# Mutating a minibinder against an MbcA/ParS/Xre antitoxin family protein

The target, an MbcA/ParS/Xre antitoxin family protein: MRGQAVSAETSDIRIAPALRAVFNILQAWAIPVKDWGRLLGVSQPTVHRWKADPDAAERSHSADLLERLSYILGIYKALQILLPDARAADSWIRRPNAAPLFGGATPLQRILGGHVADLYEVRRWLDGQRGTA

The starting 63-residue binder: MIERLSEKTRKEREKEAMERIKALLLKFLRKEAKERGESGGDSEALIEKYEADLQYIFILMNR

Backbone model:
Amino acid sequence: MRGQAVSAETSDIRIAPALRAVFNILQAWAIPVKDWGRLLGVSQPTVHRWKADPDAAERSHSADLLERLSYILGIYKALQILLPDARAADSWIRRPNAAPLFGGATPLQRILGGHVADLYEVRRWLDGQRGTA
Amino acid sequence: MIERLSEKTRKEREKEAMERIKALLLKFLRKEAKERGESGGDSEALIEKYEADLQYIFILMNR
């Protein structure tokens, strides 16, 4: 048992680390910054503000953002598990995919639909490929 | 395009992948610190900060 370290303060989730990680993931996936707002459900001015200062997101984030960050991180995790080769893992989202979910389009085209459900469906599909998580 | 994972136990493959993910995330966090001018990347205090940041990332990643 921690002494007086209040569990609420130490268990509060800070999103800035996740946002920093996601920005680097989106760069590794070679997604143009102009598309990041659509993936995160925020305006492009907000993307640029958070790129300059991710801690700003701690005051004004939404449950929608938390969900989107979680799904993007989950997609990244699943890709690293399924595709040990870094080039394959980082390029997967931009490669045409014949699976019914993608219909010959790229997974990136799917998630640029801009709904949180688009991210959820891709994460769910990847998790189902090898029984991860 | 997704390769079949057949040669090692699923547990071993996932453990190896999680180690790789941790290393990649640490690389991202160190890069961010350098770009922001934070002092020396491997001081004990900075390492503790990275470990705390990783915990927050993992909570969301596994949620």
């Amino acid at each position: 048992m921690r002494g007086q370290a209040v569990s609420a303060e130490t268990s509060d989730i800070r999103i800035a680390p996740a946002l920093r990680a996601v920005f680097n993931i989106l760069q590794a996936w070679a997604i143009p910054v102009k598309d990041w707002g659509r993936l995160l459900g925020v305006s492009q001015p907000t993307v640029h503000r958070w790129k300059a200062d991710p801690d700003a997101a701690e005051r004004s984030h939404s449950a929608d953002l938390l969900e989107r960050l979680s799904y993007i991180l989950g997609i990244y995790k699943a890709l690293q598990i399924l595709l040990p080769d870094a080039r394959a893992a980082d390029s997967w989202i931009r490669r045409p995919n014949a699976a019914p979910l993608f219909g010959g389009a790229t997974p990136l085209q799917r998630i640029l639909g801009g709904h949180v459900a688009d991210l959820y469906e891709v994460r769910r599909w990847l998790d189902g490929q090898r029984g991860t998580a | 395009m997704i390769e079949r994972l057949s040669e090692k136990t699923r547990k071993e493959r996932e453990k190896e992948a999680m180690e790789r993910i941790k290393a990649l995330l640490l690389k991202f966090l160190r890069k961010e610190a350098k770009e922001r001018g934070e002092s020396g990347g491997d001081s004990e205090a900075l390492i503790e900060k990275y470990e705390a940041d990783l915990q927050y990332i993992f909570i969301l990643m596994n949620r």

The binder lays two helices across a mostly helical site. Its first helix runs from the target's Ile81, Gln80 and Lys77 to Asn24 and Arg20, and its second covers the target's Ile13, Pro17, Ser70 and Leu73. All structures and outcomes here are model predictions, and experiments might show something different. Each variant is built on, and compared with, the best design so far, called the incumbent.

## R20W, K31L, E32R and R63W

If the binder takes these mutations, its complex is predicted to form far less readily. No reliable pose emerges. Previously, the binder's Arg20 hydrogen-bonded to the backbone of the target's Gln80, and its Glu32 to the target's Asn24. Trp20 may be unable to reproduce its bond, and Arg32 would put positive charge near the target's Arg20, but no mutation can be blamed individually.

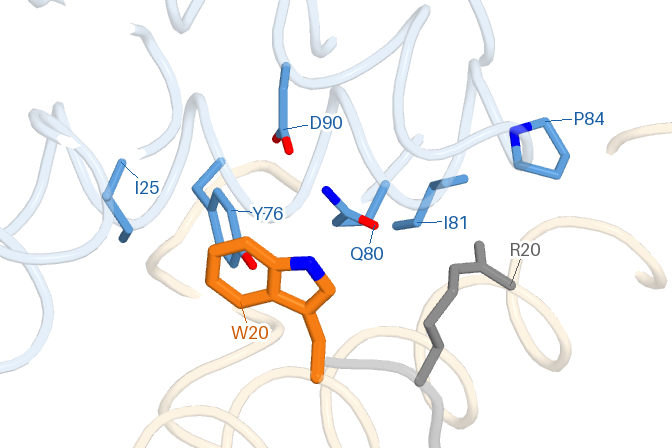
R20W laid onto the incumbent's pose near the target's Gln80 and Pro84, with the old side chain gray, the new one orange and target residues blue. These views use one predicted model apiece and draw its polar contacts as dashes; the text counts only contacts that most of the models share.

## L5D, I21E, L24Y and R63W

This combination yields a binder expected to grip far less firmly, again with no trustworthy pose. The binder's Leu5 lay against the target's Leu82, and its Ile21 against Lys77 and Gln80, while positions 24 and 63 only grazed the target. Replacing greasy contacts with carboxylates, which are costly to bury, is one plausible cause.

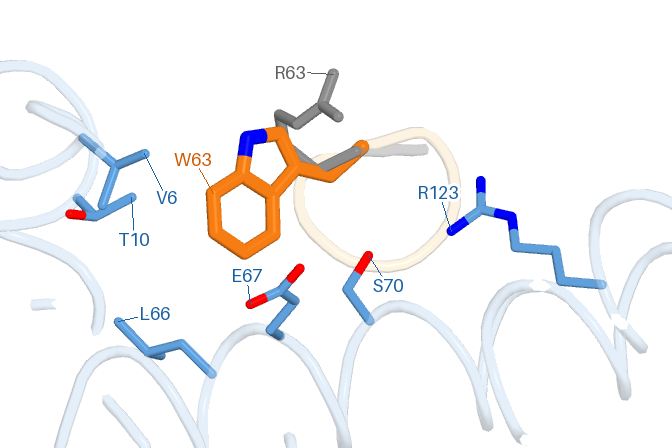
R63W near the target's Leu66, Ser70 and Arg123.

## M61L

This mutation lowers predicted affinity sharply. Like methionine, the binder's Leu61 touches the target's Leu73 and Lys77, though a backbone hydrogen bond to Arg123 disappears. The contacts hardly explain so large a loss; perhaps methionine's flexible, unbranched chain fits better.

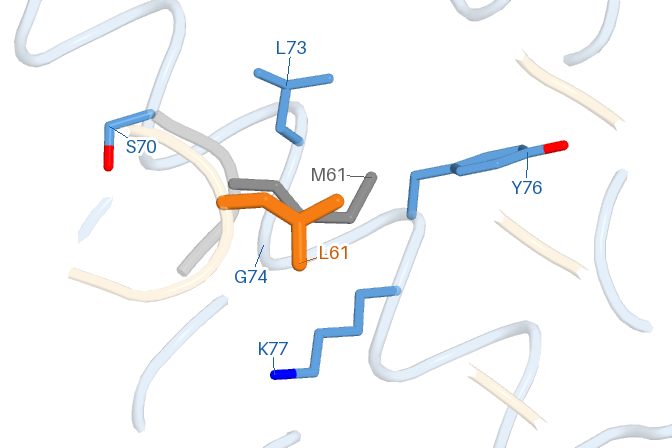
M61L beside the target's Leu73 and Lys77.

## A17M

With A17M, the modelled grip is worse. Position 17 on the binder's first helix still meets the target's Ile81, but the binder's Glu14 loses its hold on that residue. The longer side chain may crowd a spot where alanine suffices.

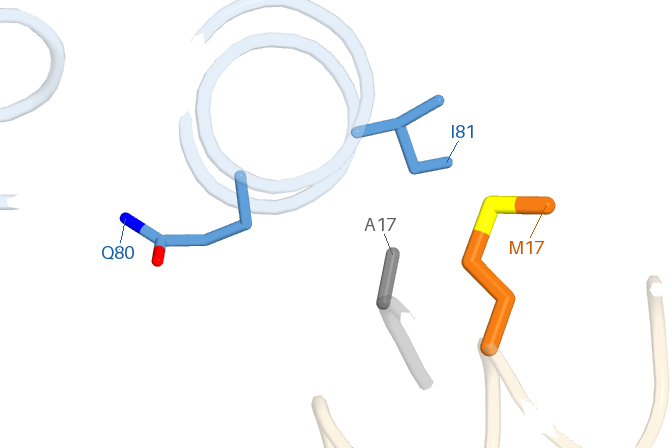
A17M beside the target's Gln80 and Ile81.

## L29F

The L29F variant may well bind more tightly, according to the prediction, and becomes the incumbent. The binder's Leu29 had no steady contact, whereas Phe29 reaches the target's Arg20, whose long side chain offers a good surface for an aromatic ring. The binder's Asp53 gains a salt bridge to that arginine and its Ile21 reaches the target's Tyr76, suggesting a snugger fit overall.

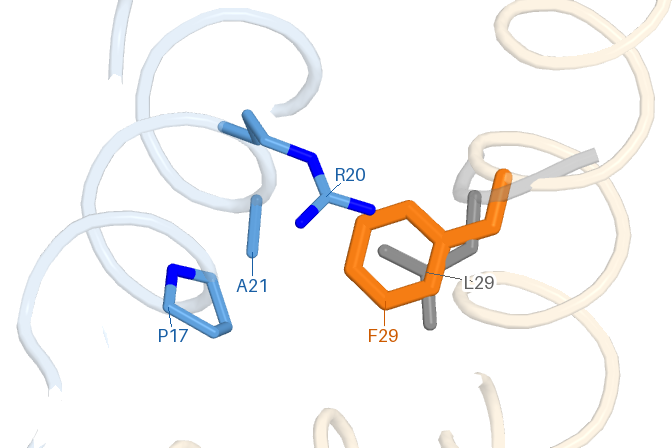
L29F beside the target's Pro17, Arg20 and Ala21.

## L25Y

With L25Y, predicted binding suffers badly. The binder's Leu25 only brushed the target's Ala21. Tyr25 reaches Pro17 and Arg20, but the pose shifts, and the first helix loses its hydrogen bond to the target's Gln80 and some packing on Lys77 and Ile81. The ring probably needs more room than this position offers.

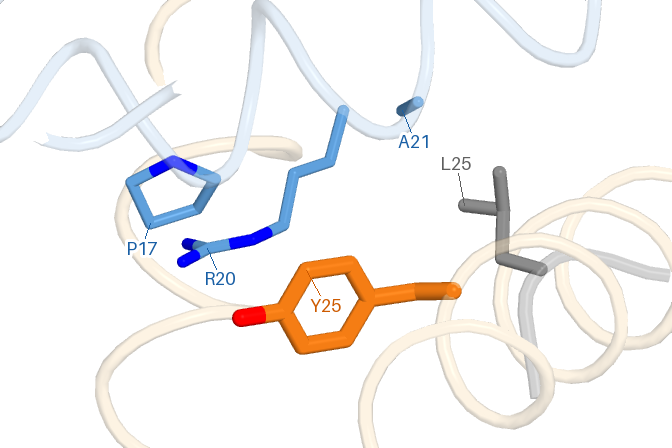
L25Y beside the target's Pro17, Arg20 and Ala21.

## I59L

If the binder carries I59L, the complex is expected to form about as readily, so Ile59 stays. Either side chain just skims the target's Ile13 from the second helix, which probably explains the indifference.

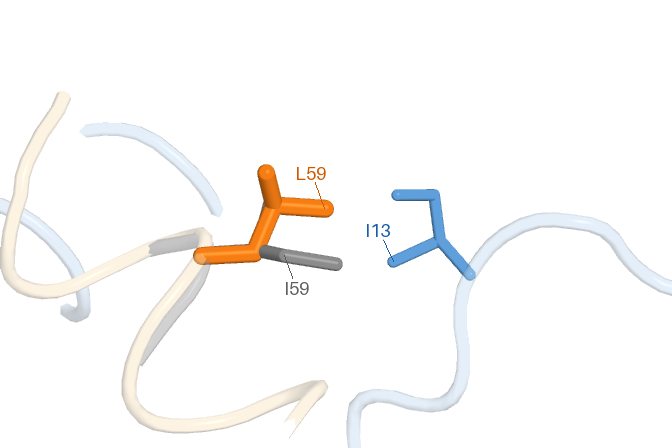
I59L near the target's Ile13.

## F29D

F29D yields a binder predicted to hold on far less firmly. Asp29 forms a salt bridge with the target's Arg20, but the ring's packing is gone and the pose shifts, separating the binder's Ala17 from the target's Ile81 and its Ile21 from Gln80. Since phenylalanine beats both leucine and aspartate, a broad nonpolar face seems to matter more here than complementary charge.

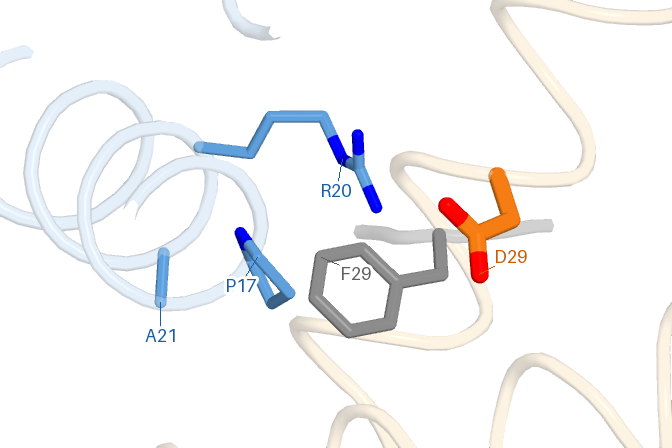
F29D beside the target's Pro17, Arg20 and Ala21.

## R10D, E14T, F28W and L60I

Together, these mutations raise predicted affinity, and all pass into the new incumbent. The binder's Arg10 scarcely met the target's Arg130; Asp10 forms a salt bridge with it, while Thr14 replaces glutamate's salt bridge with a hydrogen bond and stays against Ile81. Trp28 extends phenylalanine's contact with the target's Asn24 to Ile25.

On the second helix, Leu60 touched the target's Leu66 and Ser70. Ile60 keeps these and settles into a hydrophobic pocket that includes Ile13, Ile15, Ala18, Leu69 and Leu73. That is the most striking change, but the credit cannot be divided among the mutations.

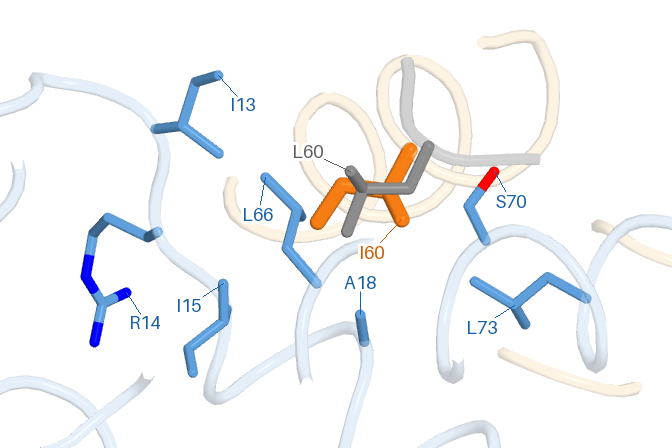
L60I among the target's Ile13, Ile15, Ala18, Leu66, Ser70 and Leu73.

## I2L, R20S, E32W and M61E

With this set, the predicted grip is far worse, and no dependable pose is found. The binder's Ile2 touched the target's Leu83, and leucine is a mild replacement. The others look harsher: Ser20 is probably too short to reach the target's Gln80 backbone, Trp32 cannot keep the salt bridge to its Arg20, and Glu61 brings charge toward its Leu73.

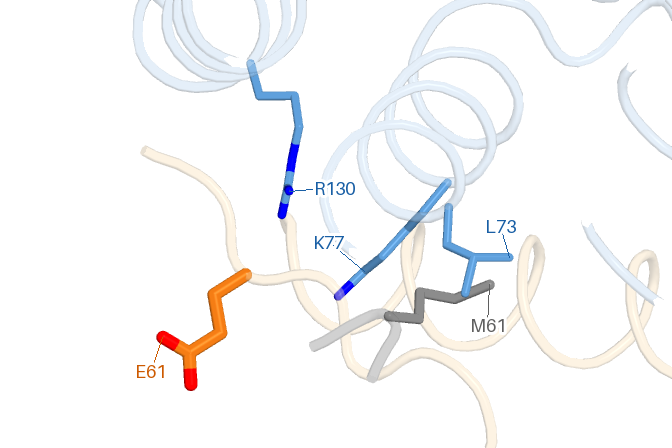
M61E laid onto the incumbent's pose near the target's Leu73 and Lys77.

## R4K

Taken alone, R4K is predicted to bind about as tightly as the incumbent, and is not kept. In the binder's N-terminal loop, Arg4 hydrogen-bonded to the backbone of the target's Arg130; Lys4 touches Ala133 instead. That bond appears dispensable.

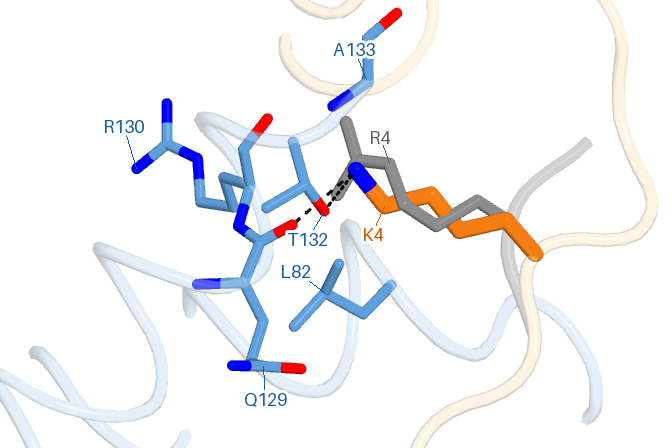
R4K near the target's Arg130 and Ala133.

## M1S, L5Q, I21K and Y50E

Under these mutations, computed binding suffers greatly, with no credible pose. The binder's Met1 and Leu5 had no steady contacts, so suspicion falls on the others. Lys21 puts positive charge where isoleucine nestled against the target's Tyr76, Lys77 and Gln80, and Glu50 removes a tyrosine that both lay against and hydrogen-bonded to the target's Arg20.

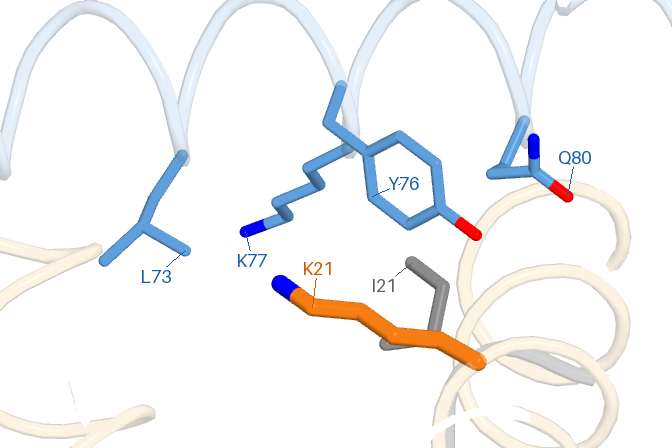
I21K beside the target's Tyr76, Lys77 and Gln80.

## I21Q, R36E, I57V and I60L

If the binder undergoes these mutations, its complex is predicted to form much less readily. Gln21 and Val57 keep their target partners, though one is more polar and the other smaller. Glu36 removes a like-charge pairing with the target's Arg20, yet hardly touches it. Leu60 loses the target's Ile15, Ala18, Leu69 and Leu73, which suggests, without isolating the cause, that isoleucine's shape suits the pocket.

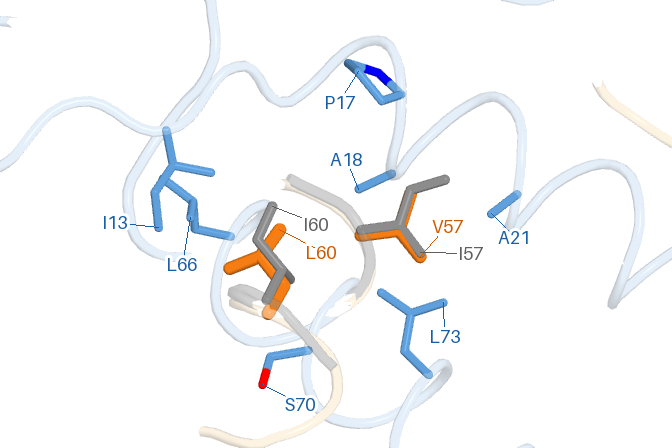
I60L and I57V near the target's Ile13, Pro17, Ala21, Leu66 and Leu73.

## I2F, E32D, K49A and Y50V

These mutations yield a binder with a weaker expected grip. Phe2 spreads beyond the target's Leu83 to Leu82, Trp125, Leu126 and Gln129, and Ala49 removes a positive charge near its Arg14 and Arg20. However, the shorter Asp32 and Val50 both let go of the target's Arg20, which may outweigh those gains.

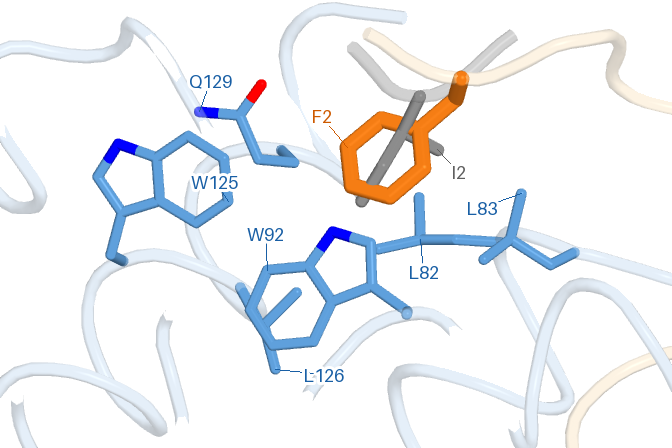
I2F among the target's Leu82, Leu83, Trp125, Leu126 and Gln129.

## D10N, E32F, I60H and M61I

This set lowers modelled affinity steeply, and the pose shifts. The binder's Asn10 and Phe32 still touch the target's Arg130 and Arg20, respectively, but cannot form salt bridges. Ile61 retains the target's Leu73 and Lys77, while the more polar His60 leaves the pocket altogether. The vacated pocket and lost charge pairs could both contribute.

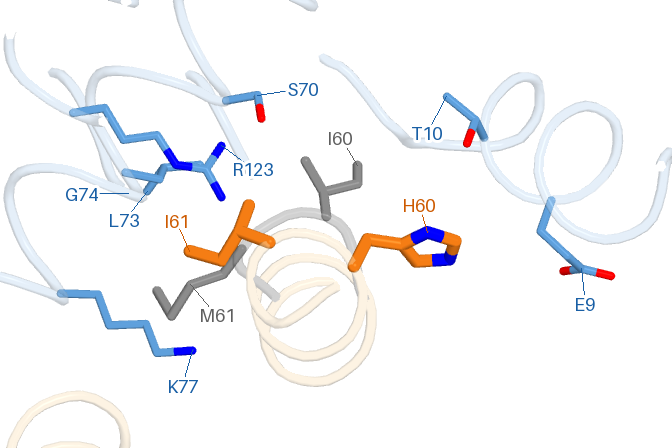
I60H and M61I, with the old binder laid onto the new pose, near the target's Thr10, Ser70, Leu73 and Lys77.

## I2F

With I2F alone, the predicted grip is about the same, and Ile2 stays. Isoleucine touched the target's Leu83, but this time Phe2 finds no steady partner. Its earlier packing therefore looks unreliable, and that variant's loss more likely came from positions 32, 49 or 50.

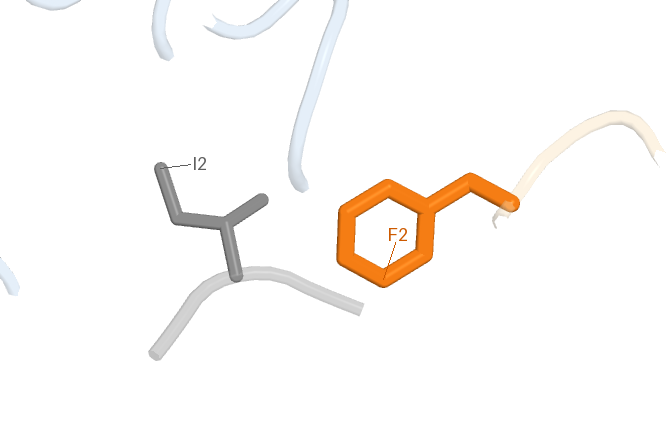
I2F with the old binder laid onto the new pose, and no target residue near enough to draw.

## What this target wants from a binder

The best design carries R10D, E14T, F28W, L29F and L60I, and is predicted to bind far better than the start, with a confidently modelled interface.

Its sequence: MIERLSEKTDKERTKEAMERIKALLLKWFRKEAKERGESGGDSEALIEKYEADLQYIFIIMNR

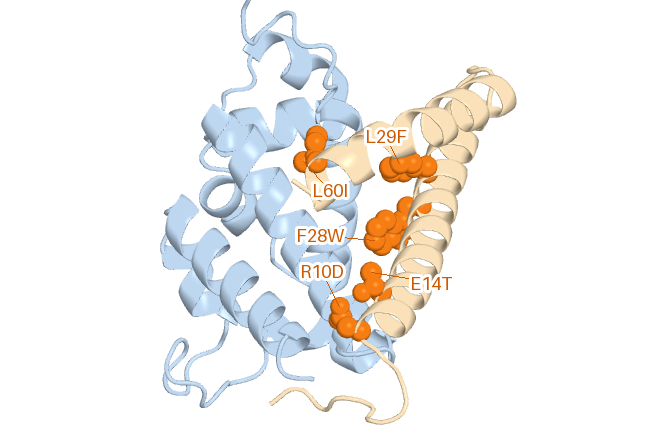
The final complex, with the target pale blue, the binder pale orange and side chains that differ from the start as orange spheres.

The predictions favor a well-fitted hydrophobic core: the binder's Ile60 in the pocket between the target's Ile15 and Leu69, Ile57 and Met61 against its Leu73, and Ile21 against its Tyr76, Lys77 and Gln80. Around the target's Arg20, they favor an aromatic ring at binder position 29, supported by Tyr50 and the long acidic Glu32. The binder's Asp10 and Thr14 engage the target's Arg130, its Trp28 covers Asn24 and Ile25, and its Arg20 bonds to the Gln80 backbone. Of these positions, only 29 and 61 were tested singly, so the other preferences are less certain.

The predictions argue against extra bulk at binder positions 17 and 25, leucine at 61, aspartate at 29 and, more tentatively, polar or charged side chains at 21 and 60. The substitutions tried singly at positions 2, 4 and 59 make little predicted difference.